# Fitting a nanobody to an acidic carrier domain

How can a binder cover a hydrophobic patch ringed by carboxylates? Nonpolar groups favor burial, while acidic groups need water or a polar partner. This site, on a carrier domain-containing protein from Bacteroidota, puts the two side by side. Every structure and binding effect described here is predicted by computation, not measured.

Target sequence: MTMKNQAIAIKRPLQDQIVNTISWTLNIAPQRLLPYTHFVDDLHLDDLDMMLLIAALENHLDVYLTPEQVASIETIADVTRCFSSN

Starting nanobody: QVQLVESGGGLVQTGGSLRLSCAASGRTFSLKAMGWFRQAPGKEREFVSSIRLSSGRTFYANSVKGRFTISRDNAKNTVYLQMNSLKAEDTAVYYCAAREGGGFFFSREELFSYWGQGTQVTVSS

The predicted pose of the binder on its target:
Amino acid sequence: MTMKNQAIAIKRPLQDQIVNTISWTLNIAPQRLLPYTHFVDDLHLDDLDMMLLIAALENHLDVYLTPEQVASIETIADVTRCFSSN
Amino acid sequence: QVQLVESGGGLVQTGGSLRLSCAASGRTFSLKAMGWFRQAPGKEREFVSSIRLSSGRTFYANSVKGRFTISRDNAKNTVYLQMNSLKAEDTAVYYCAAREGGGFFFSREELFSYWGQGTQVTVSS
């Protein structure tokens, strides 16, 4: 945080931010979070896990998804797509 | 556009069985899940069962687990609800519903965009 808070110094791709938030929130190794990884079929998340994850992402990114957007999320790449539409 | 047509409703005695069918037509390739909801007189519509069309994974309300089975025929764009061991409290209008979102929350009716007209199921003693 800080004066290295040069706004330009920390511009990670949105997908990296999403993967890091997912990894931290759900305690899943980043190596398992590939763009095509399925939350249900590969990671075995339930609705509660997804609710927790979406809330964490919304708070971190200050972007809020519609119920239809949340319902469309099957993979890591879908999350990036949904949050990239500021 | 997707149209859903239910069939198979009727009058049945307690302990009996019925099989509901729901045929989807139109832009069915966009559908990711289908399911059944029901509404009894004077009550809110409630989730019964749903199925993810890609994987075939099924979901059930606790009140119907072990008695009802959802299945599908991929070739016919049709889902079925086999209802066994029927009880008076199963009396309701049963609605077929479908959605384009394939991710989560397959019991939440607000996430289903397409609905049939409903078919009456009456369970008498």

Numbering runs sequentially along each chain, without an antibody scheme, and residues are the nanobody's unless marked as the target's. Each step is compared with the reference, the best design so far, and only a step that ranks higher is carried forward.

## CDR3 and the neighboring binding loops

Problem 1: What does the CDR3 replacement Gly102Met do?

Solution: The design ranks lower. Gly102 makes a backbone-to-backbone hydrogen bond with target Ala71, and with methionine the nanobody cannot be placed reliably. A side chain may crowd this stretch or restrict its shape.

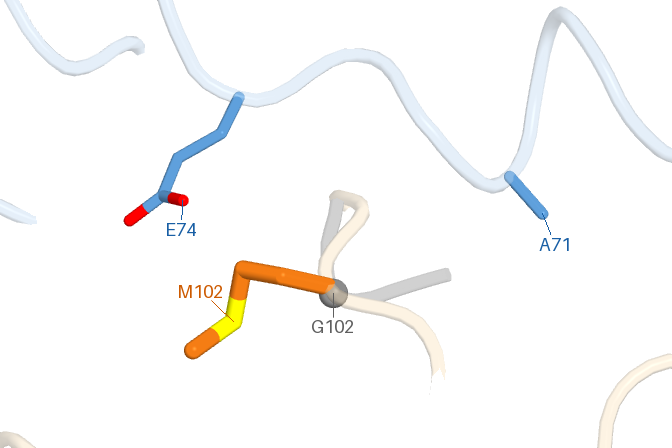
Gly102Met near target Ala71 and Glu74, with the old residue gray, the new one orange and the target's residues blue. In every panel, a dashed line is a polar contact in that particular model; the text goes by what most predictions agree on, which may be fewer bonds.

Problem 2: How does Gly102Asn fare together with Arg57Asn in CDR2?

Solution: The pair is a predicted loss. In the reference, Arg57 rests against target Val40 and Gly102 bonds to target Ala71, but the variant's binding mode is uncertain. A preference for glycine at 102 would fit, though either replacement could be responsible.

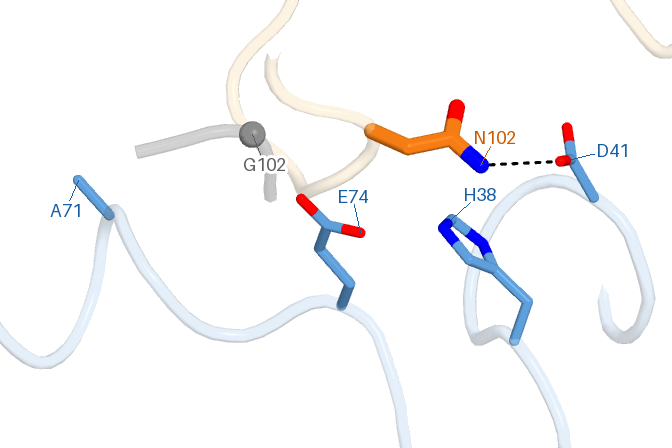
Gly102Asn with target His38, Asp41, Ala71 and Glu74.

Problem 3: What follows from Gly101Met and Phe104Thr in CDR3?

Solution: Predicted affinity is lower. Gly101 only grazes target Ala71 and Ser72, whereas Phe104 sits among target Phe39, Val40, Leu45, Asp46 and Met50. No dependable complex emerges, but threonine is plausibly too small and polar to replace that ring.

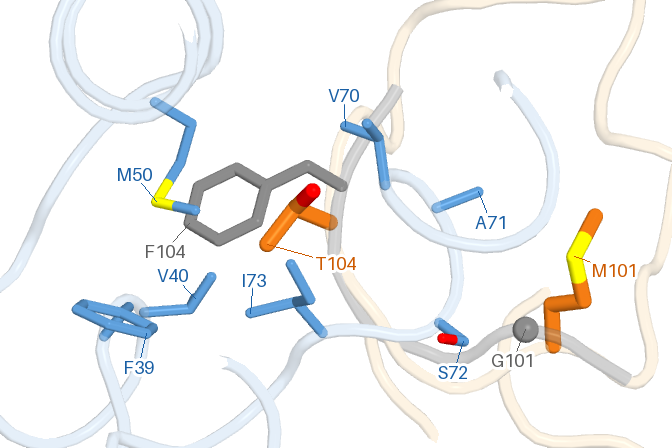
Phe104Thr and Gly101Met with target Phe39, Val40, Met50, Ala71 and Ser72.

Problem 4: What about Ser55Asn in CDR2 with Phe105Trp in CDR3?

Solution: This design is predicted to bind worse. Ser55 skims target Asp41, while Phe105 lies against target Asp47, Met50, Met51 and Val70. The larger indole may fit poorly, although the new arrangement is too uncertain to tell.

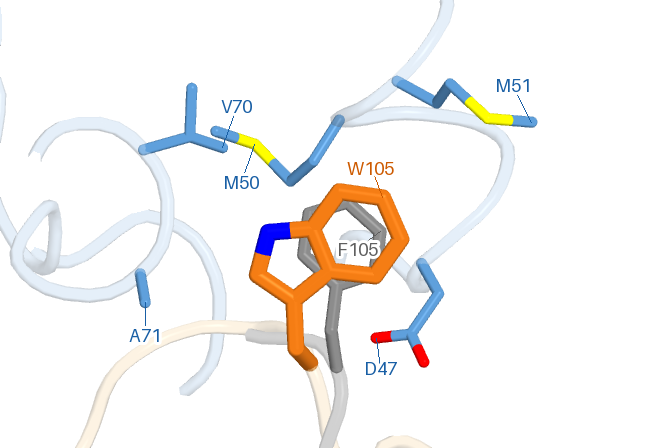
Phe105Trp with target Asp47, Met50, Met51 and Val70.

Problem 5: What happens with Lys32Ser in CDR1 and Arg52Lys in CDR2?

Solution: The modelled interface deteriorates. Both original residues form salt bridges with target Glu74, and Arg52 also pairs with target Asp41. Serine removes a charge and lysine lacks arginine's broad hydrogen-bonding group, which may explain why no convincing placement appears.

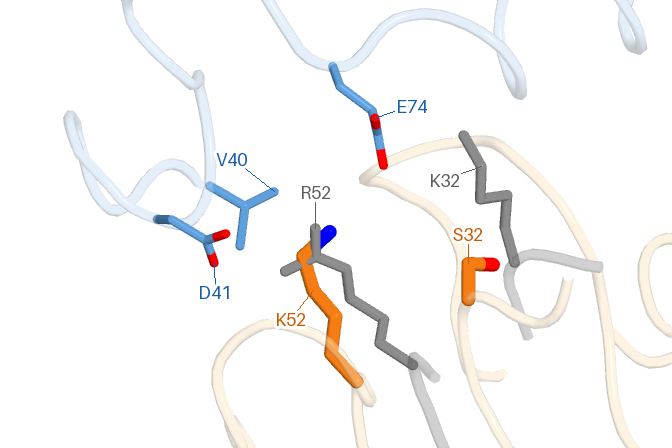
Arg52Lys and Lys32Ser with target Val40, Asp41 and Glu74.

Problem 6: How do Phe104Tyr and Phe105Ile perform together?

Solution: They rank lower. Both phenylalanines cover largely nonpolar target surface around Met50, and the variant's contacts cannot be trusted. Tyrosine may bury an unpartnered hydroxyl, or isoleucine may cover too little.

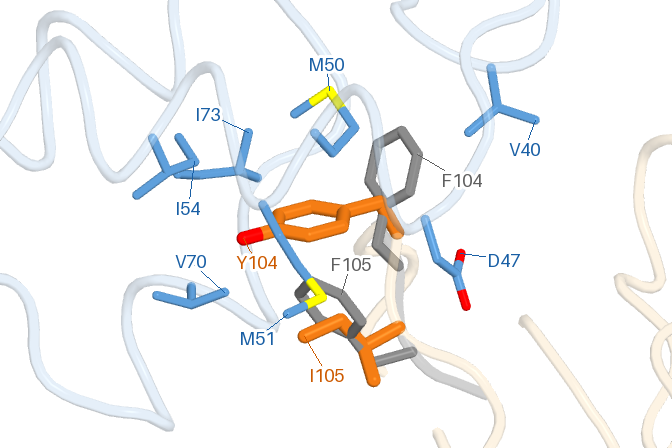
Phe104Tyr and Phe105Ile with target Val40, Asp47, Met50, Met51 and Val70.

Problem 7: What is the effect of Gly101Met with Gly103His?

Solution: The result is a predicted loss. Gly103 hydrogen-bonds to target Ala71, main chain to main chain, and such a close approach may leave no room for histidine. The variant has no well-defined complex, and methionine could also contribute.

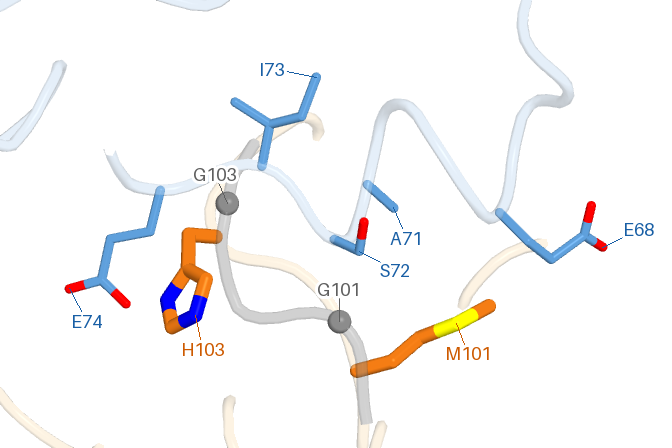
Gly103His and Gly101Met with target Glu68, Ala71, Ser72, Ile73 and Glu74.

Problem 8: What does Gly101Thr do alone?

Solution: The modelled interface improves, and this design becomes the reference. Threonine settles against target Ala71 and Ser72, which glycine hardly reaches. The hydrogen bonds from Arg99 and Gly102 to target Ala71 disappear, as does Phe105's contact with target Met50. Closer packing, or a loop stiffened by the branched side chain, may outweigh those losses.

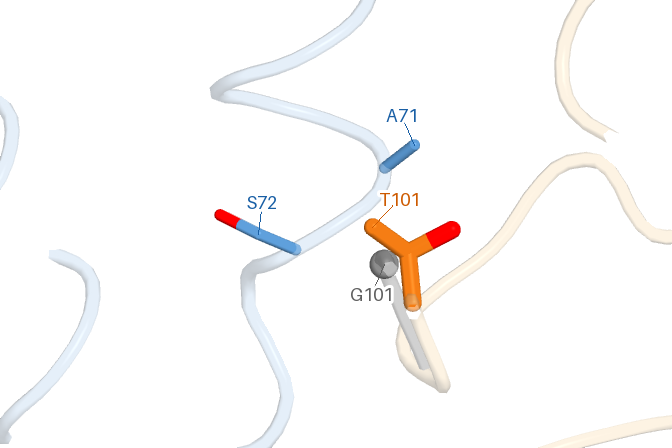
Gly101Thr with target Ala71 and Ser72.

Problem 9: With Thr101 in place, how does Phe105Gly fare?

Solution: Predicted affinity is lower. The backbone hydrogen bond to target Asp47 survives, but the ring's packing against target Asp47, Met51 and Val70 goes, and Thr101 leaves target Ser72. New contacts apparently cannot compensate: Arg57 meets target His44, and target Asp47 gains packing from Phe104 and a hydrogen bond from the Phe106 backbone.

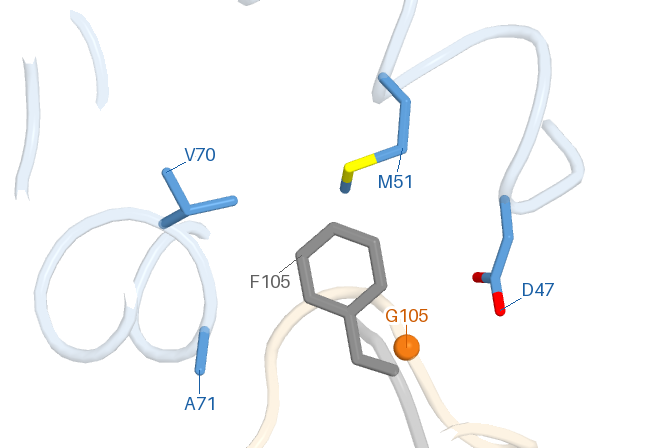
Phe105Gly with target Asp47, Met51, Val70 and Ala71.

Problem 10: What comes of Thr101Ile with Gly103Leu?

Solution: The design ranks far lower. The reference holds target Ala71 through Thr101's packing and Gly103's backbone, while the variant finds no credible fit. Leucine may obstruct the backbone's approach, though its effect cannot be separated from isoleucine's.

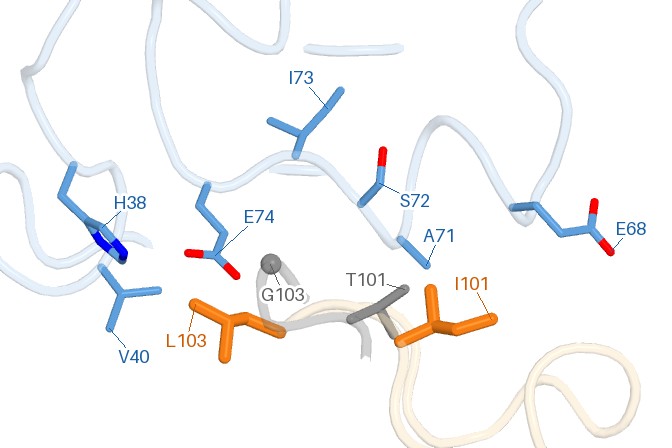
Gly103Leu and Thr101Ile with target Val40, Ala71, Ser72, Ile73 and Glu74.

Problem 11: What does Phe105Trp do as a single replacement?

Solution: It is predicted to bind worse. Tryptophan keeps the hydrogen bond to target Asp47 and the packing against target Asp47 and Val70, but trades target Met51 for Pro67. Glycine also loses that methionine, suggesting that phenylalanine's particular fit matters more than bulk.

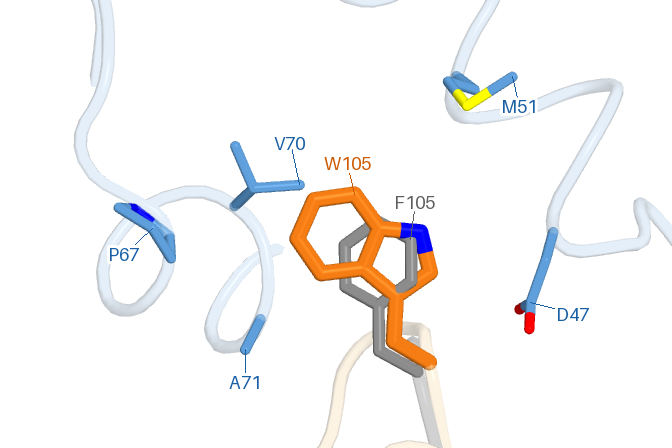
Phe105Trp with target Asp47, Met51, Pro67 and Val70.

## The CDR2 edge and CDR3

Problem 12: How does Arg57Ile compare?

Solution: The ranking is essentially unchanged, so the reference stays. Isoleucine leans on target Val40 as arginine does, suggesting that this contact needs no positive charge.

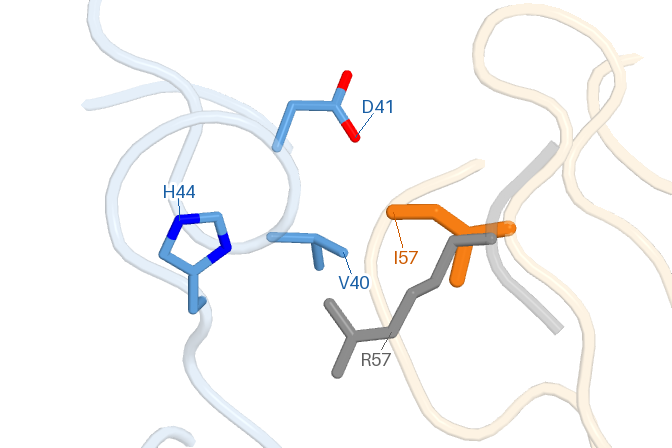
Arg57Ile with target Val40, Asp41 and His44.

Problem 13: What about Arg57Ser with Glu100Arg in CDR3?

Solution: A predicted gain brings both into the reference. Position 57 exchanges packing against target Val40 for a hydrogen bond to target Asp41, while Lys32 loses its salt bridge to target Glu74. Neither residue at 100 makes a lasting contact. The more positive net charge may suit this acidic target, but neither replacement is tested alone.

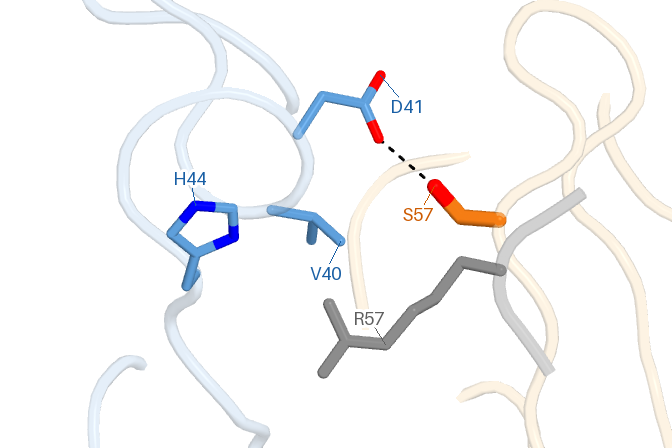
Arg57Ser with target Val40, Asp41 and His44.

Problem 14: What does Gly103Tyr do?

Solution: The predicted loss is large. Glycine's backbone bond to target Ala71 gives way to a complex too uncertain to interpret. This step isolates position 103, and crowding or an unfavorable backbone shape would fit the histidine and leucine results too.

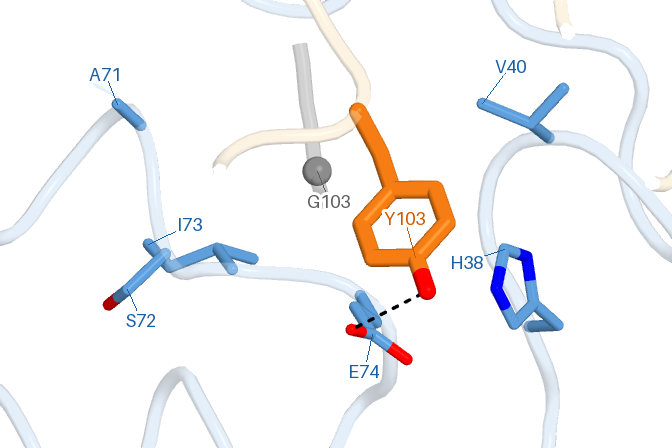
Gly103Tyr with target His38, Val40, Ala71, Ser72, Ile73 and Glu74.

## The periphery of the interface

Problem 15: How do Ser54Tyr in CDR2 and Phe106Leu in CDR3 fare?

Solution: Predicted affinity is higher, and both join the reference. Position 54 gives up a faint contact with target Glu74, and position 106 still only brushes target Asp47. Arg52 loses its salt bridges to target Asp41 and Glu74, and Phe104 loses a backbone hydrogen bond to target Ala71. These contacts do not explain the gain.

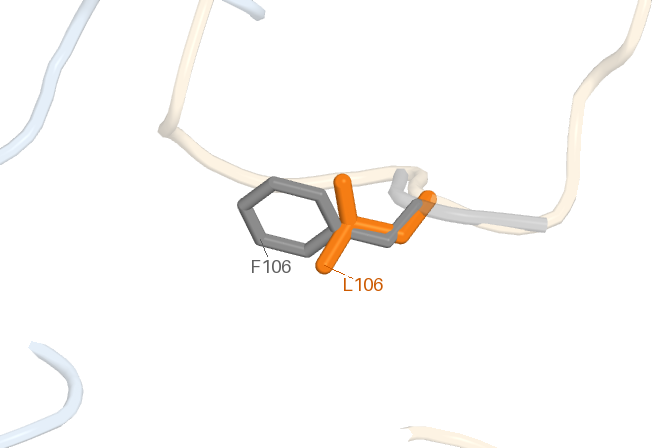
Phe106Leu, with no target residue close enough to draw.

Problem 16: What is the effect of Leu31Ile in CDR1?

Solution: The design ranks about level, and Leu31 stays. Neither of these similar hydrophobic side chains consistently reaches the target.

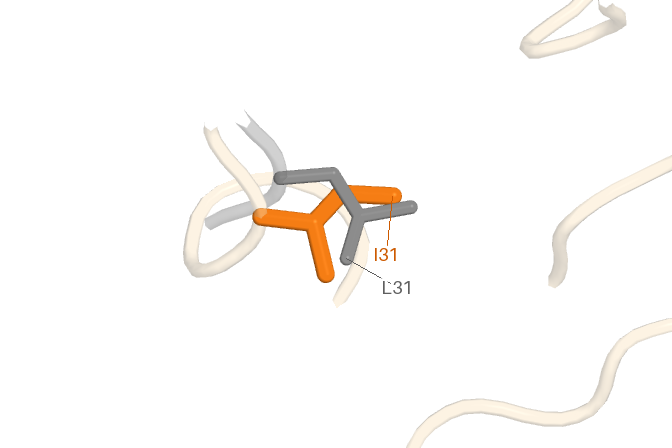
Leu31Ile, with no target residue within drawing range.

Problem 17: What happens with Phe112Tyr in CDR3?

Solution: The design is predicted to bind better and becomes the reference. Neither ring holds a contact with the target, so the cause is unclear. The added hydroxyl might influence how the loop sits.

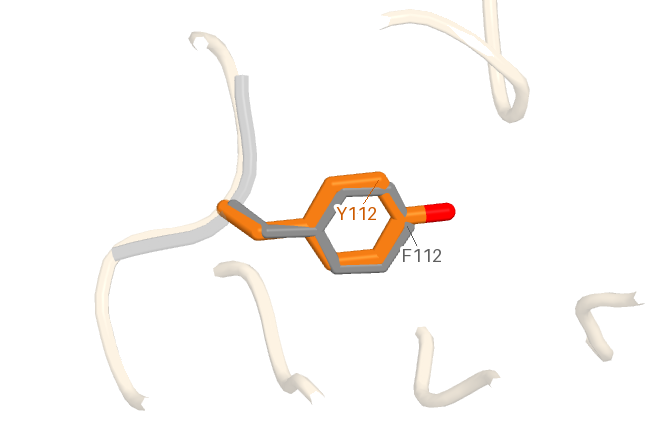
Phe112Tyr, with no target residue near enough to show.

## The whole interface

The best design carries Ser54Tyr, Arg57Ser, Glu100Arg, Gly101Thr, Phe106Leu and Phe112Tyr. It ranks far higher than the start, and its interface is predicted with confidence.

Final nanobody: QVQLVESGGGLVQTGGSLRLSCAASGRTFSLKAMGWFRQAPGKEREFVSSIRLYSGSTFYANSVKGRFTISRDNAKNTVYLQMNSLKAEDTAVYYCAARRTGGFFLSREELYSYWGQGTQVTVSS

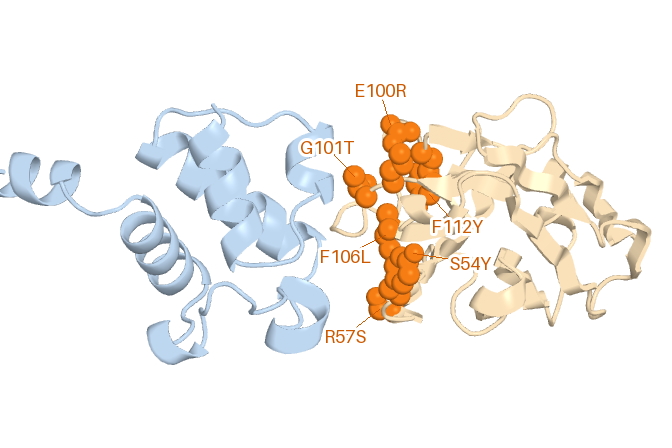
The final complex, with the target pale blue, the nanobody pale orange and side chains that differ from the start as orange spheres.

The predictions favor an interface carried by CDR3. Phe104 covers target Phe39, Val40, Leu45, Asp46 and Met50. Phe105 lies against target Asp47, Met50, Met51 and Val70, with its backbone bonded to that aspartate. Gly103 pairs with the backbone of target Ala71, while small, branched Thr101 fits against target Ala71 and Ser72. Leu111 adds nonpolar contact with target Pro67 and Ala71, and Arg52 rests on target Val40.

The edges appear more permissive. Position 57 accepts uncharged side chains, and none of the starting salt bridges remains, so direct pairing with the acidic rim seems dispensable in the final design.

The predictions favor keeping threonine at 101, glycine at 102 and 103, and phenylalanine at 105. They also point to phenylalanine at 104, though it is only ever replaced alongside another residue. They disfavor removing or enlarging the ring at 105 and, most strongly, putting a bulky side chain at 103.